# Side-chain substitutions at the interface between a nanobody and a BrnT family toxin

The nanobody covered a surface of a bacterial BrnT family toxin where hydrophobic side chains on β-strands lay beside a helix, an acidic loop and the C-terminal tail. All structures and effects reported here came from computational prediction rather than measurement, and real binding may differ.

Target sequence: MGYEWDEESKAGLNFRKHGVRMPEAVPAFDHPNAITIADDESEPNERRFVTLGVGAAGRLLVVVYTWRGENIRIISARLAAPHERKQYGAEL

Starting nanobody: QLQLVESGGGLVQAGGSMRLSCAASRNIVNYIMGWHRQAPGKQRELVAKIFRDYIDYADSVKGRFTISRDNTKNTVYLQMNSLKVEDTAVYYCAATRFLGEKIYWGQGTQVTVSS

Numbering runs sequentially along each chain, without an antibody scheme, and residues belong to the binder unless assigned to the target. At the start, N30 and I32 of CDR1 lay against target I37 and Q87 respectively, while CDR2 met the target's T36 backbone and its tail. In CDR3, R97 faced the acidic loop, F98 and L99 spanned strands and helix, and E101 rested on target H83. Each variant was built from and compared with the incumbent, the best design up to that point.

## Y54→R and D56→K

The CDR2 variant Y54→R with D56→K scored above the starting design and became the incumbent. The tyrosine had packed on target L92, whereas arginine also reached target I35 and A90 and hydrogen-bonded to the backbone of target G89. Position 56 only grazed target L92 either way, and K49 lost its bond to the backbone of target E91. Arginine's reach plausibly helped, although neither substitution was tested alone.

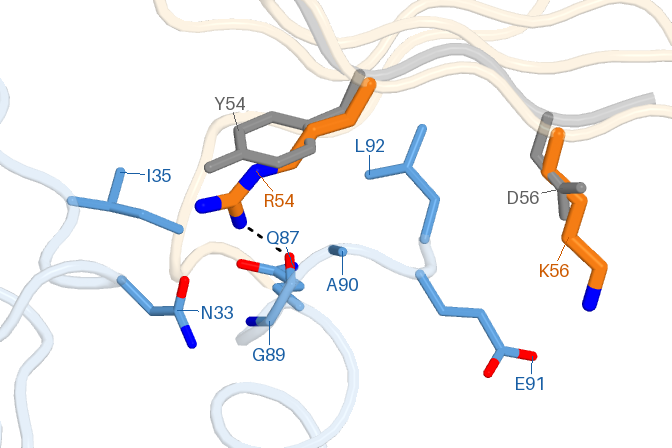
Y54→R and D56→K near target I35, G89, A90 and L92, with old side chains in gray, new ones in orange and target residues in blue. Here and below, any dashes link polar atoms that lie close in one sampled model; the description keeps to bonds found in a majority of the models.

## R52→K and T96→V

Predicted affinity was higher with R52→K in CDR2 and T96→V in CDR3, and both were carried forward. Lysine preserved the hydrogen bond to the backbone of target T36, and valine, like threonine, hardly met target Q87. R54 gained a bond to the backbone of target A34, but contacts at the substituted positions did not explain the improvement.

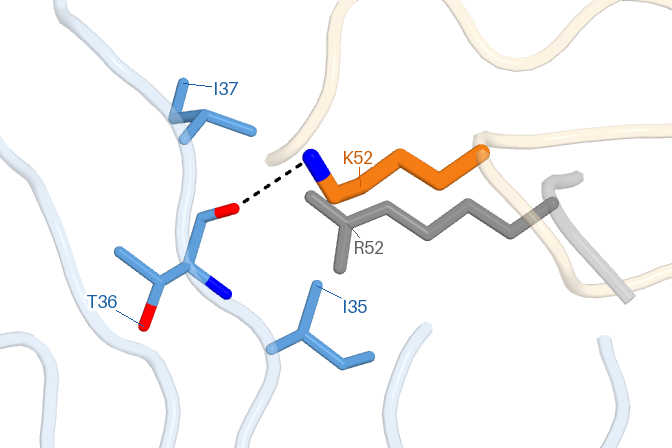
R52→K beside target I35, T36 and I37.

## F51→V and L99→Y

Combining F51→V in CDR2 with L99→Y in CDR3 was predicted to be very harmful. F51 had covered target I35 and L92, and L99 had nestled against target L52, V62 and E84. The variant could not be placed reliably on the toxin. Valine may have been too short at one site, or tyrosine too bulky at the other.

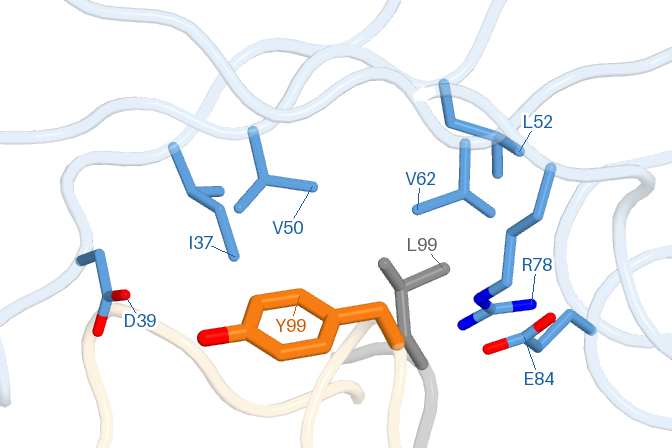
L99→Y among target V50, L52, V62 and E84.

## R54→L and E101→D

With R54→L and E101→D, the design scored below the incumbent. Arginine had packed on target I35 and bonded to the backbone of target N33, A34 and G89. Leucine, whose side chain cannot form such bonds, lay on target L92 instead. Aspartate kept the contact with target H83, and K49 gained a bond to the backbone of target L92, leaving the loss of arginine as the likelier cause.

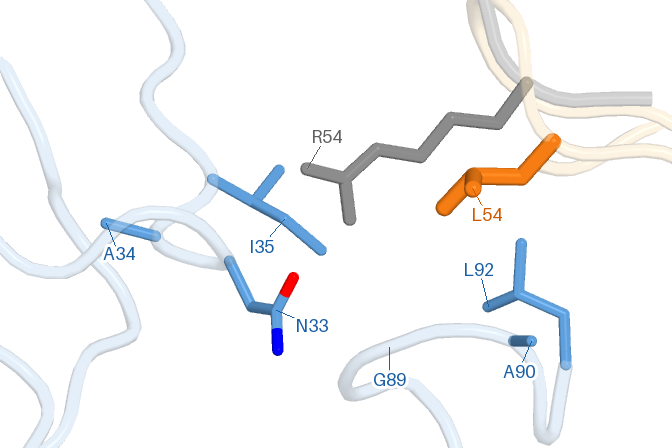
R54→L with target N33, A34, I35, G89 and L92.

## N30→M and L99→G

Predicted affinity was far lower for N30→M with L99→G, and no dependable complex emerged. N30 had packed on target I37 and bonded to the backbone of target A38, a polar role poorly suited to methionine. Glycine removed the side chain that had met target L52 and V62, and may also have loosened CDR3. Either loss could have contributed.

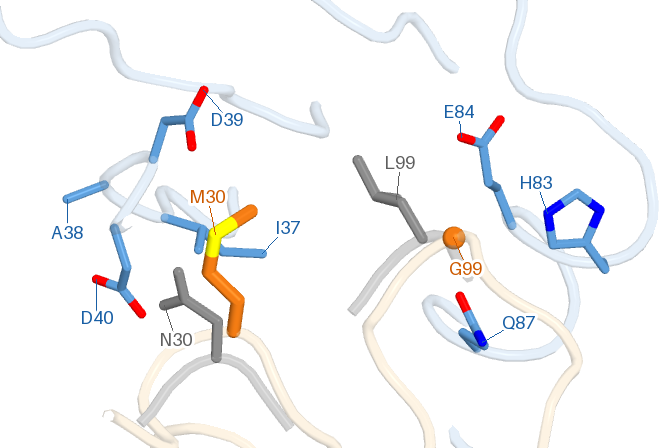
N30→M and L99→G with target I37, A38, H83, E84 and Q87.

## I32→V and F51→L

The pair I32→V and F51→L was predicted to be harmful. Valine still packed on target Q87 and L92, but leucine at 51 retained only target I35, giving up target L92. The backbone of G100 also lost a hydrogen bond to target Q87. An aromatic ring may bridge strand and tail better than the smaller leucine.

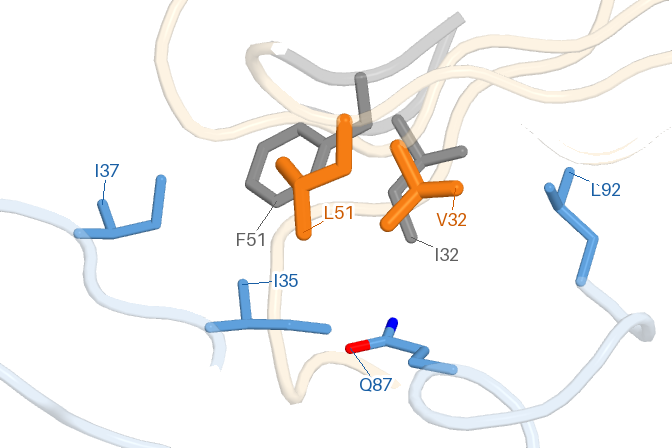
I32→V and F51→L facing target I35, I37, Q87 and L92.

## K56→L and F98→G

The variant carrying K56→L and F98→G scored far below the incumbent. K56 had leaned on target L92, while the F98 ring had contacted target I35, I37, L52 and Q87. The new binding arrangement was too uncertain to interpret, but stripping a large ring from this hydrophobic patch seemed the more probable cause.

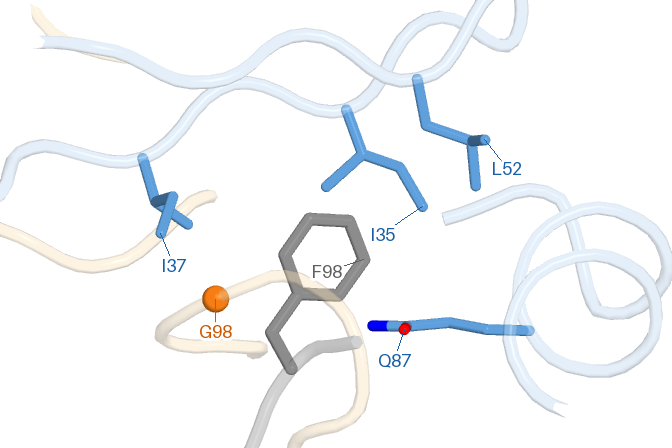
F98→G opposite target I35, I37, L52 and Q87.

## K52→Q and R97→Y

Together, K52→Q and R97→Y were predicted to be helpful, and this variant became the incumbent. Glutamine maintained the bond to the backbone of target T36, which evidently required no positive charge. At 97, a salt bridge with target D40 gave way to tyrosine packing on target I37. Covering a nonpolar side chain may have been worth more than an ion pair competing with water.

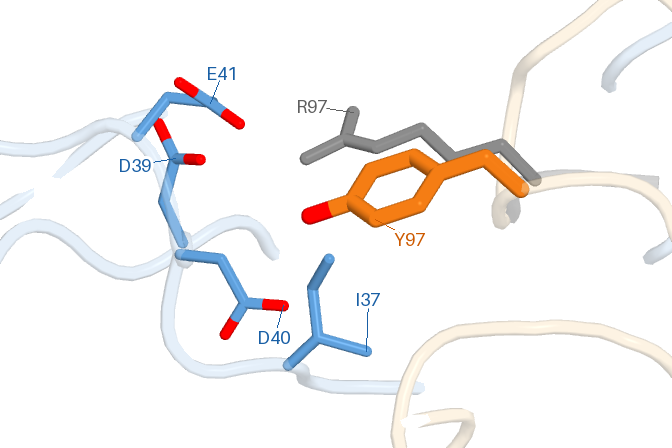
R97→Y near target I37, D39 and D40.

## L99→K and G100→N

Introducing L99→K and G100→N into CDR3 made the predicted affinity much lower. L99 had packed on target L52, V62 and E84, while G100 had only skimmed target H83 and Q87. No trustworthy placement was obtained. Burying a charge among nonpolar residues is generally costly, and replacing glycine could also have strained the loop.

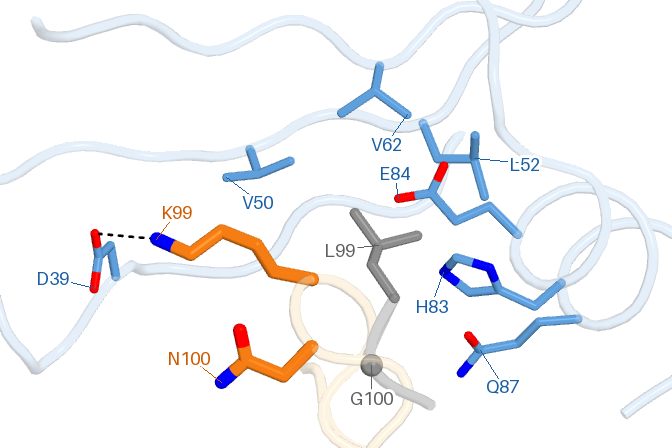
L99→K and G100→N with target L52, V62, H83, E84 and Q87.

## N30→L and V96→M

N30→L with V96→M scored far below the incumbent, and its position on the toxin was unresolved. N30 had hydrogen-bonded to target D40 and the backbone of target A38, and leucine offered a similar size without the amide. V96 had scarcely reached target Q87, so any harm from methionine might have come through crowding of the loop.

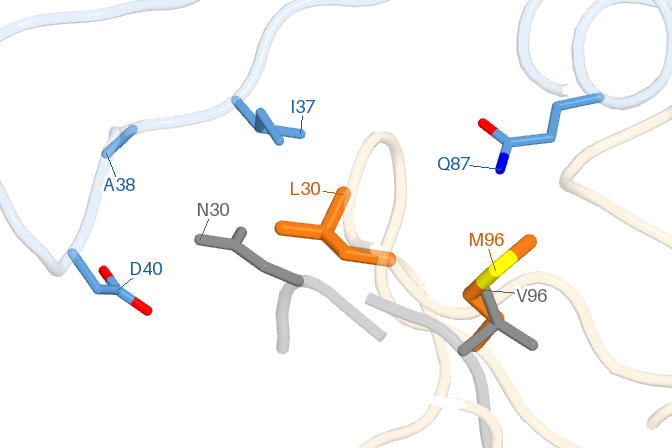
N30→L and V96→M with target I37, A38, D40 and Q87.

## V96→I and L99→I

The substitutions V96→I and L99→I were predicted to be strongly harmful. Position 96 remained marginal to target Q87. Isoleucine at 99 met only target V50, losing leucine's packing on target L52, V62 and E84 and its backbone bonds to target H83 and Q87. R54 also parted from target G89, and F98 from target Q87. Since the two isomers are similarly hydrophobic, branching next to the backbone probably spoiled the fit.

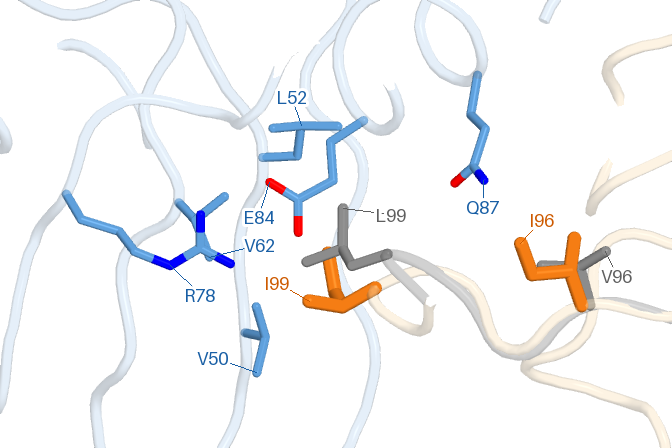
V96→I and L99→I near target V50, L52, V62, E84 and Q87.

## I32→V and K56→E

Predicted affinity was much lower after I32→V and K56→E. The shorter valine merely brushed target Q87 and L92, where isoleucine had packed on the former. Glutamate lost lysine's contact with target L92 and found no stable partner. Repulsion from target E91 and the terminal carboxylate was a possible factor, though inseparable from the reduced packing at 32.

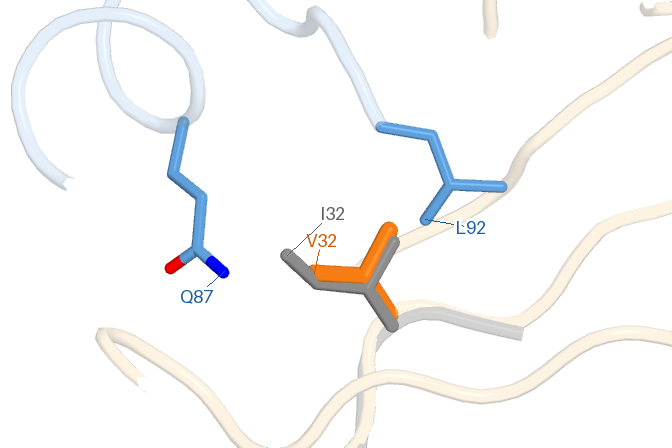
I32→V beside target Q87 and L92.

## N30→Q and Y97→R

Pairing N30→Q with the reversion Y97→R gave a variant that scored below the incumbent. Glutamine kept the hydrogen bonds to target A38 and D40, and arginine restored the salt bridge with target D40. Both positions, however, stopped packing on target I37. F51 picked up that residue, apparently without making good the loss.

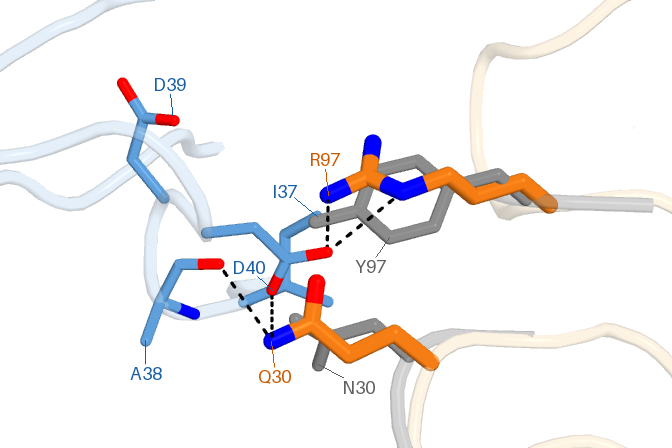
N30→Q and Y97→R along target I37, A38, D39 and D40.

## N30→D and F98→M

N30→D combined with F98→M was predicted to do considerable harm. Aspartate retained target I37 and A38 but lost the bond to target D40, as might be expected of two acids. Methionine stayed on target I35 and Q87, adding a backbone bond to the latter, but left target I37 and L52 for Y88. L99 gained target I37 while losing target V62 and Q87, and R54 lost target G89, suggesting a wider shift in fit.

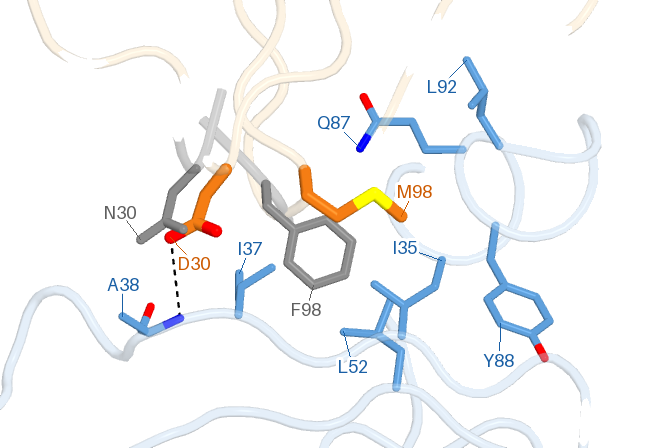
N30→D and F98→M with target I35, I37, A38, L52, Q87 and Y88.

## R54→Y and E101→P

The design bearing R54→Y and E101→P scored far below the incumbent. Tyrosine lay on target A90 and L92, without arginine's packing on target I35 or its bonds to the backbone of target N33 and G89. K49 gained a bond to the backbone of target L92. Proline still touched target H83, although its rigid backbone may have added to the cost of losing arginine.

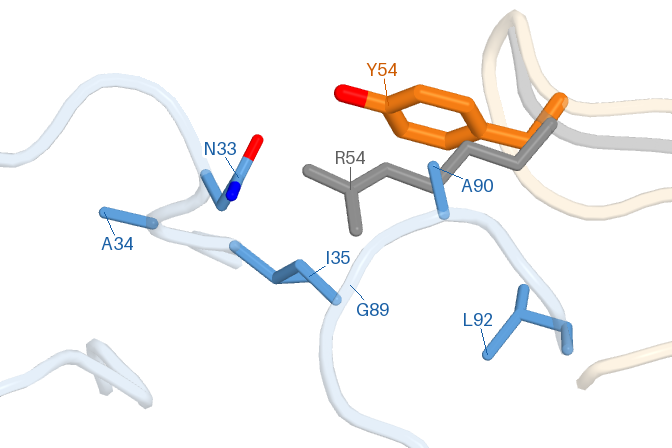
R54→Y among target N33, I35, G89, A90 and L92.

## N30→R and F51→I

For N30→R with F51→I, predicted affinity was lower. Arginine kept target I37 and A38 and formed a salt bridge with target D40, but approached the like charge of target R47. Isoleucine held target I35 and traded target L92 for I37. K49, Q52 and R54 gained contacts, yet R54 lost target G89, Y97 lost target I37 and F98 lost target Q87. These losses and the repulsion may have outweighed the new ion pair.

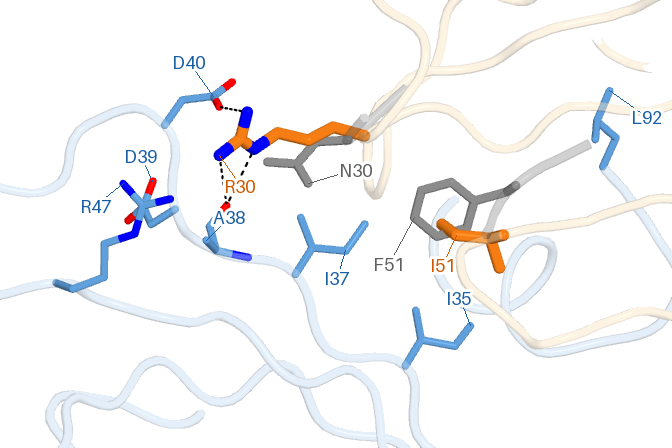
N30→R and F51→I near target I35, I37, D40, R47 and L92.

## R54→G and F98→Y

Substituting R54→G and F98→Y was predicted to be severely harmful, and the resulting complex was too uncertain to describe. Glycine removed the side chain that had linked target N33, I35 and G89. Tyrosine added a hydroxyl to the ring that had sat against target I35, I37 and L52. Their separate effects could not be distinguished.

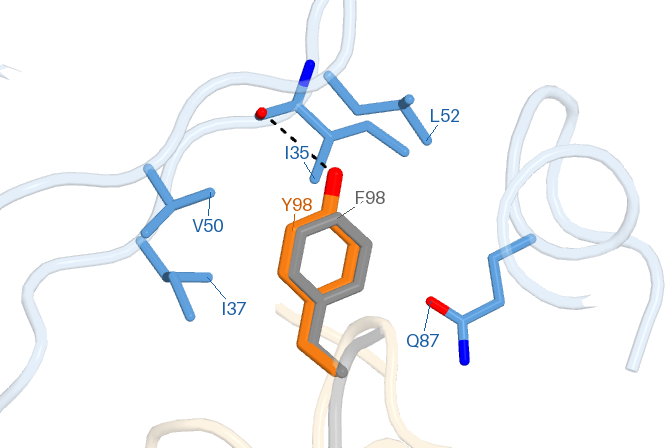
F98→Y with target I35, I37, V50, L52 and Q87.

## L99→H and E101→Q

L99→H with E101→Q scored far below the incumbent. Histidine preserved the backbone bonds to target H83 and Q87 and both packed on and bonded to target E84, but no longer met target L52 or V62. Glutamine stayed on target H83, while F51 lost target L92 and R54 lost target G89. A new polar bond seemed a poor replacement for leucine's hydrophobic packing.

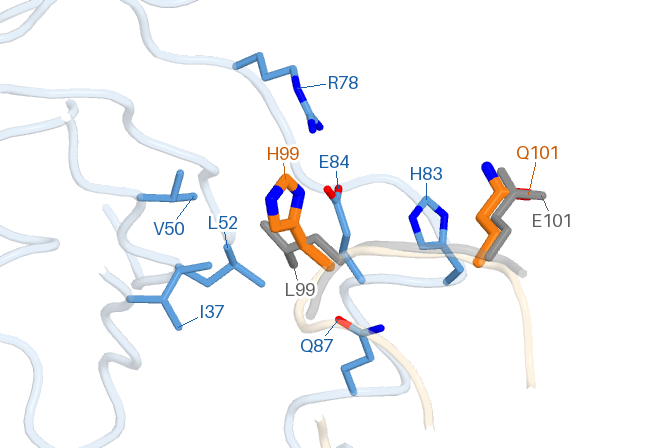
L99→H and E101→Q beside target L52, H83, E84 and Q87.

## K56→M and F98→Y

Predicted affinity was far lower with K56→M and F98→Y. Methionine left target L92 and made only glancing contact with target E91. Tyrosine kept all of phenylalanine's partners, and R54 added packing on target A90, so the contacts scarcely accounted for so large a decline. A hydroxyl in nonpolar surroundings and the loss of positive charge near the tail were both possible causes.

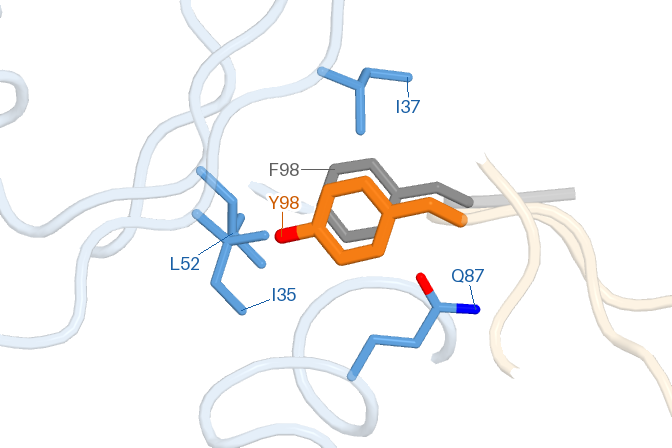
F98→Y against target I35, I37, L52 and Q87.

## The best design and the preferences of the target

The best design was the incumbent established by K52→Q and R97→Y. It differed from the start by R52→Q, Y54→R, D56→K, T96→V and R97→Y and scored far above it, with moderate confidence in the modelled interface.

Final nanobody: QLQLVESGGGLVQAGGSMRLSCAASRNIVNYIMGWHRQAPGKQRELVAKIFQDRIKYADSVKGRFTISRDNTKNTVYLQMNSLKVEDTAVYYCAAVYFLGEKIYWGQGTQVTVSS

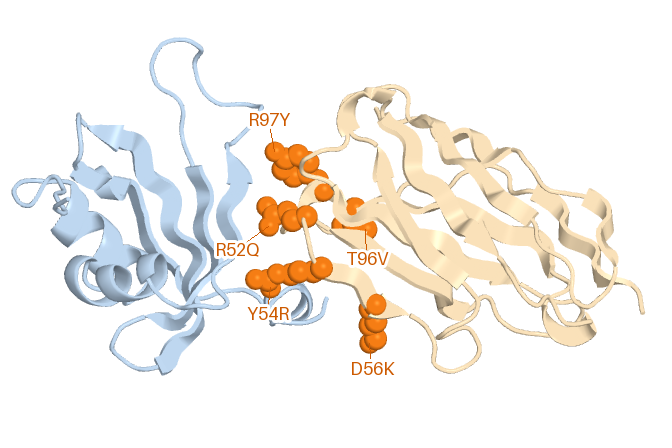
The whole final complex, with the target in pale blue, the binder in pale orange and side chains that differ from the start as orange spheres.

The predictions favored a hydrophobic core supplied by CDR3: phenylalanine at 98 on target I35, I37 and L52, and leucine at 99 on target L52 and V62, with its backbone bonded to the helix. Beside this core they favored tyrosine at 97 and asparagine at 30, both covering target I37, with the asparagine also bonding to target A38 and D40. Glutamine at 52 sufficed to hold the backbone of target T36. Toward the tail, the preferred set was arginine at 54 for bonds to the target backbone, phenylalanine at 51 across target I35 and L92, lysine at 56 beside target L92, and isoleucine at 32 on target Q87.

Because substitutions came in pairs, each of these preferences remained an inference. The most consistent warning concerned positions 98 and 99, where every variant that altered size, branching or polarity had much lower predicted affinity. The predictions also disfavored designs that replaced N30, R54 or K56 or shortened the side chains at 32 and 51, and they preferred packing on the target's strands to salt bridges with its acidic loop.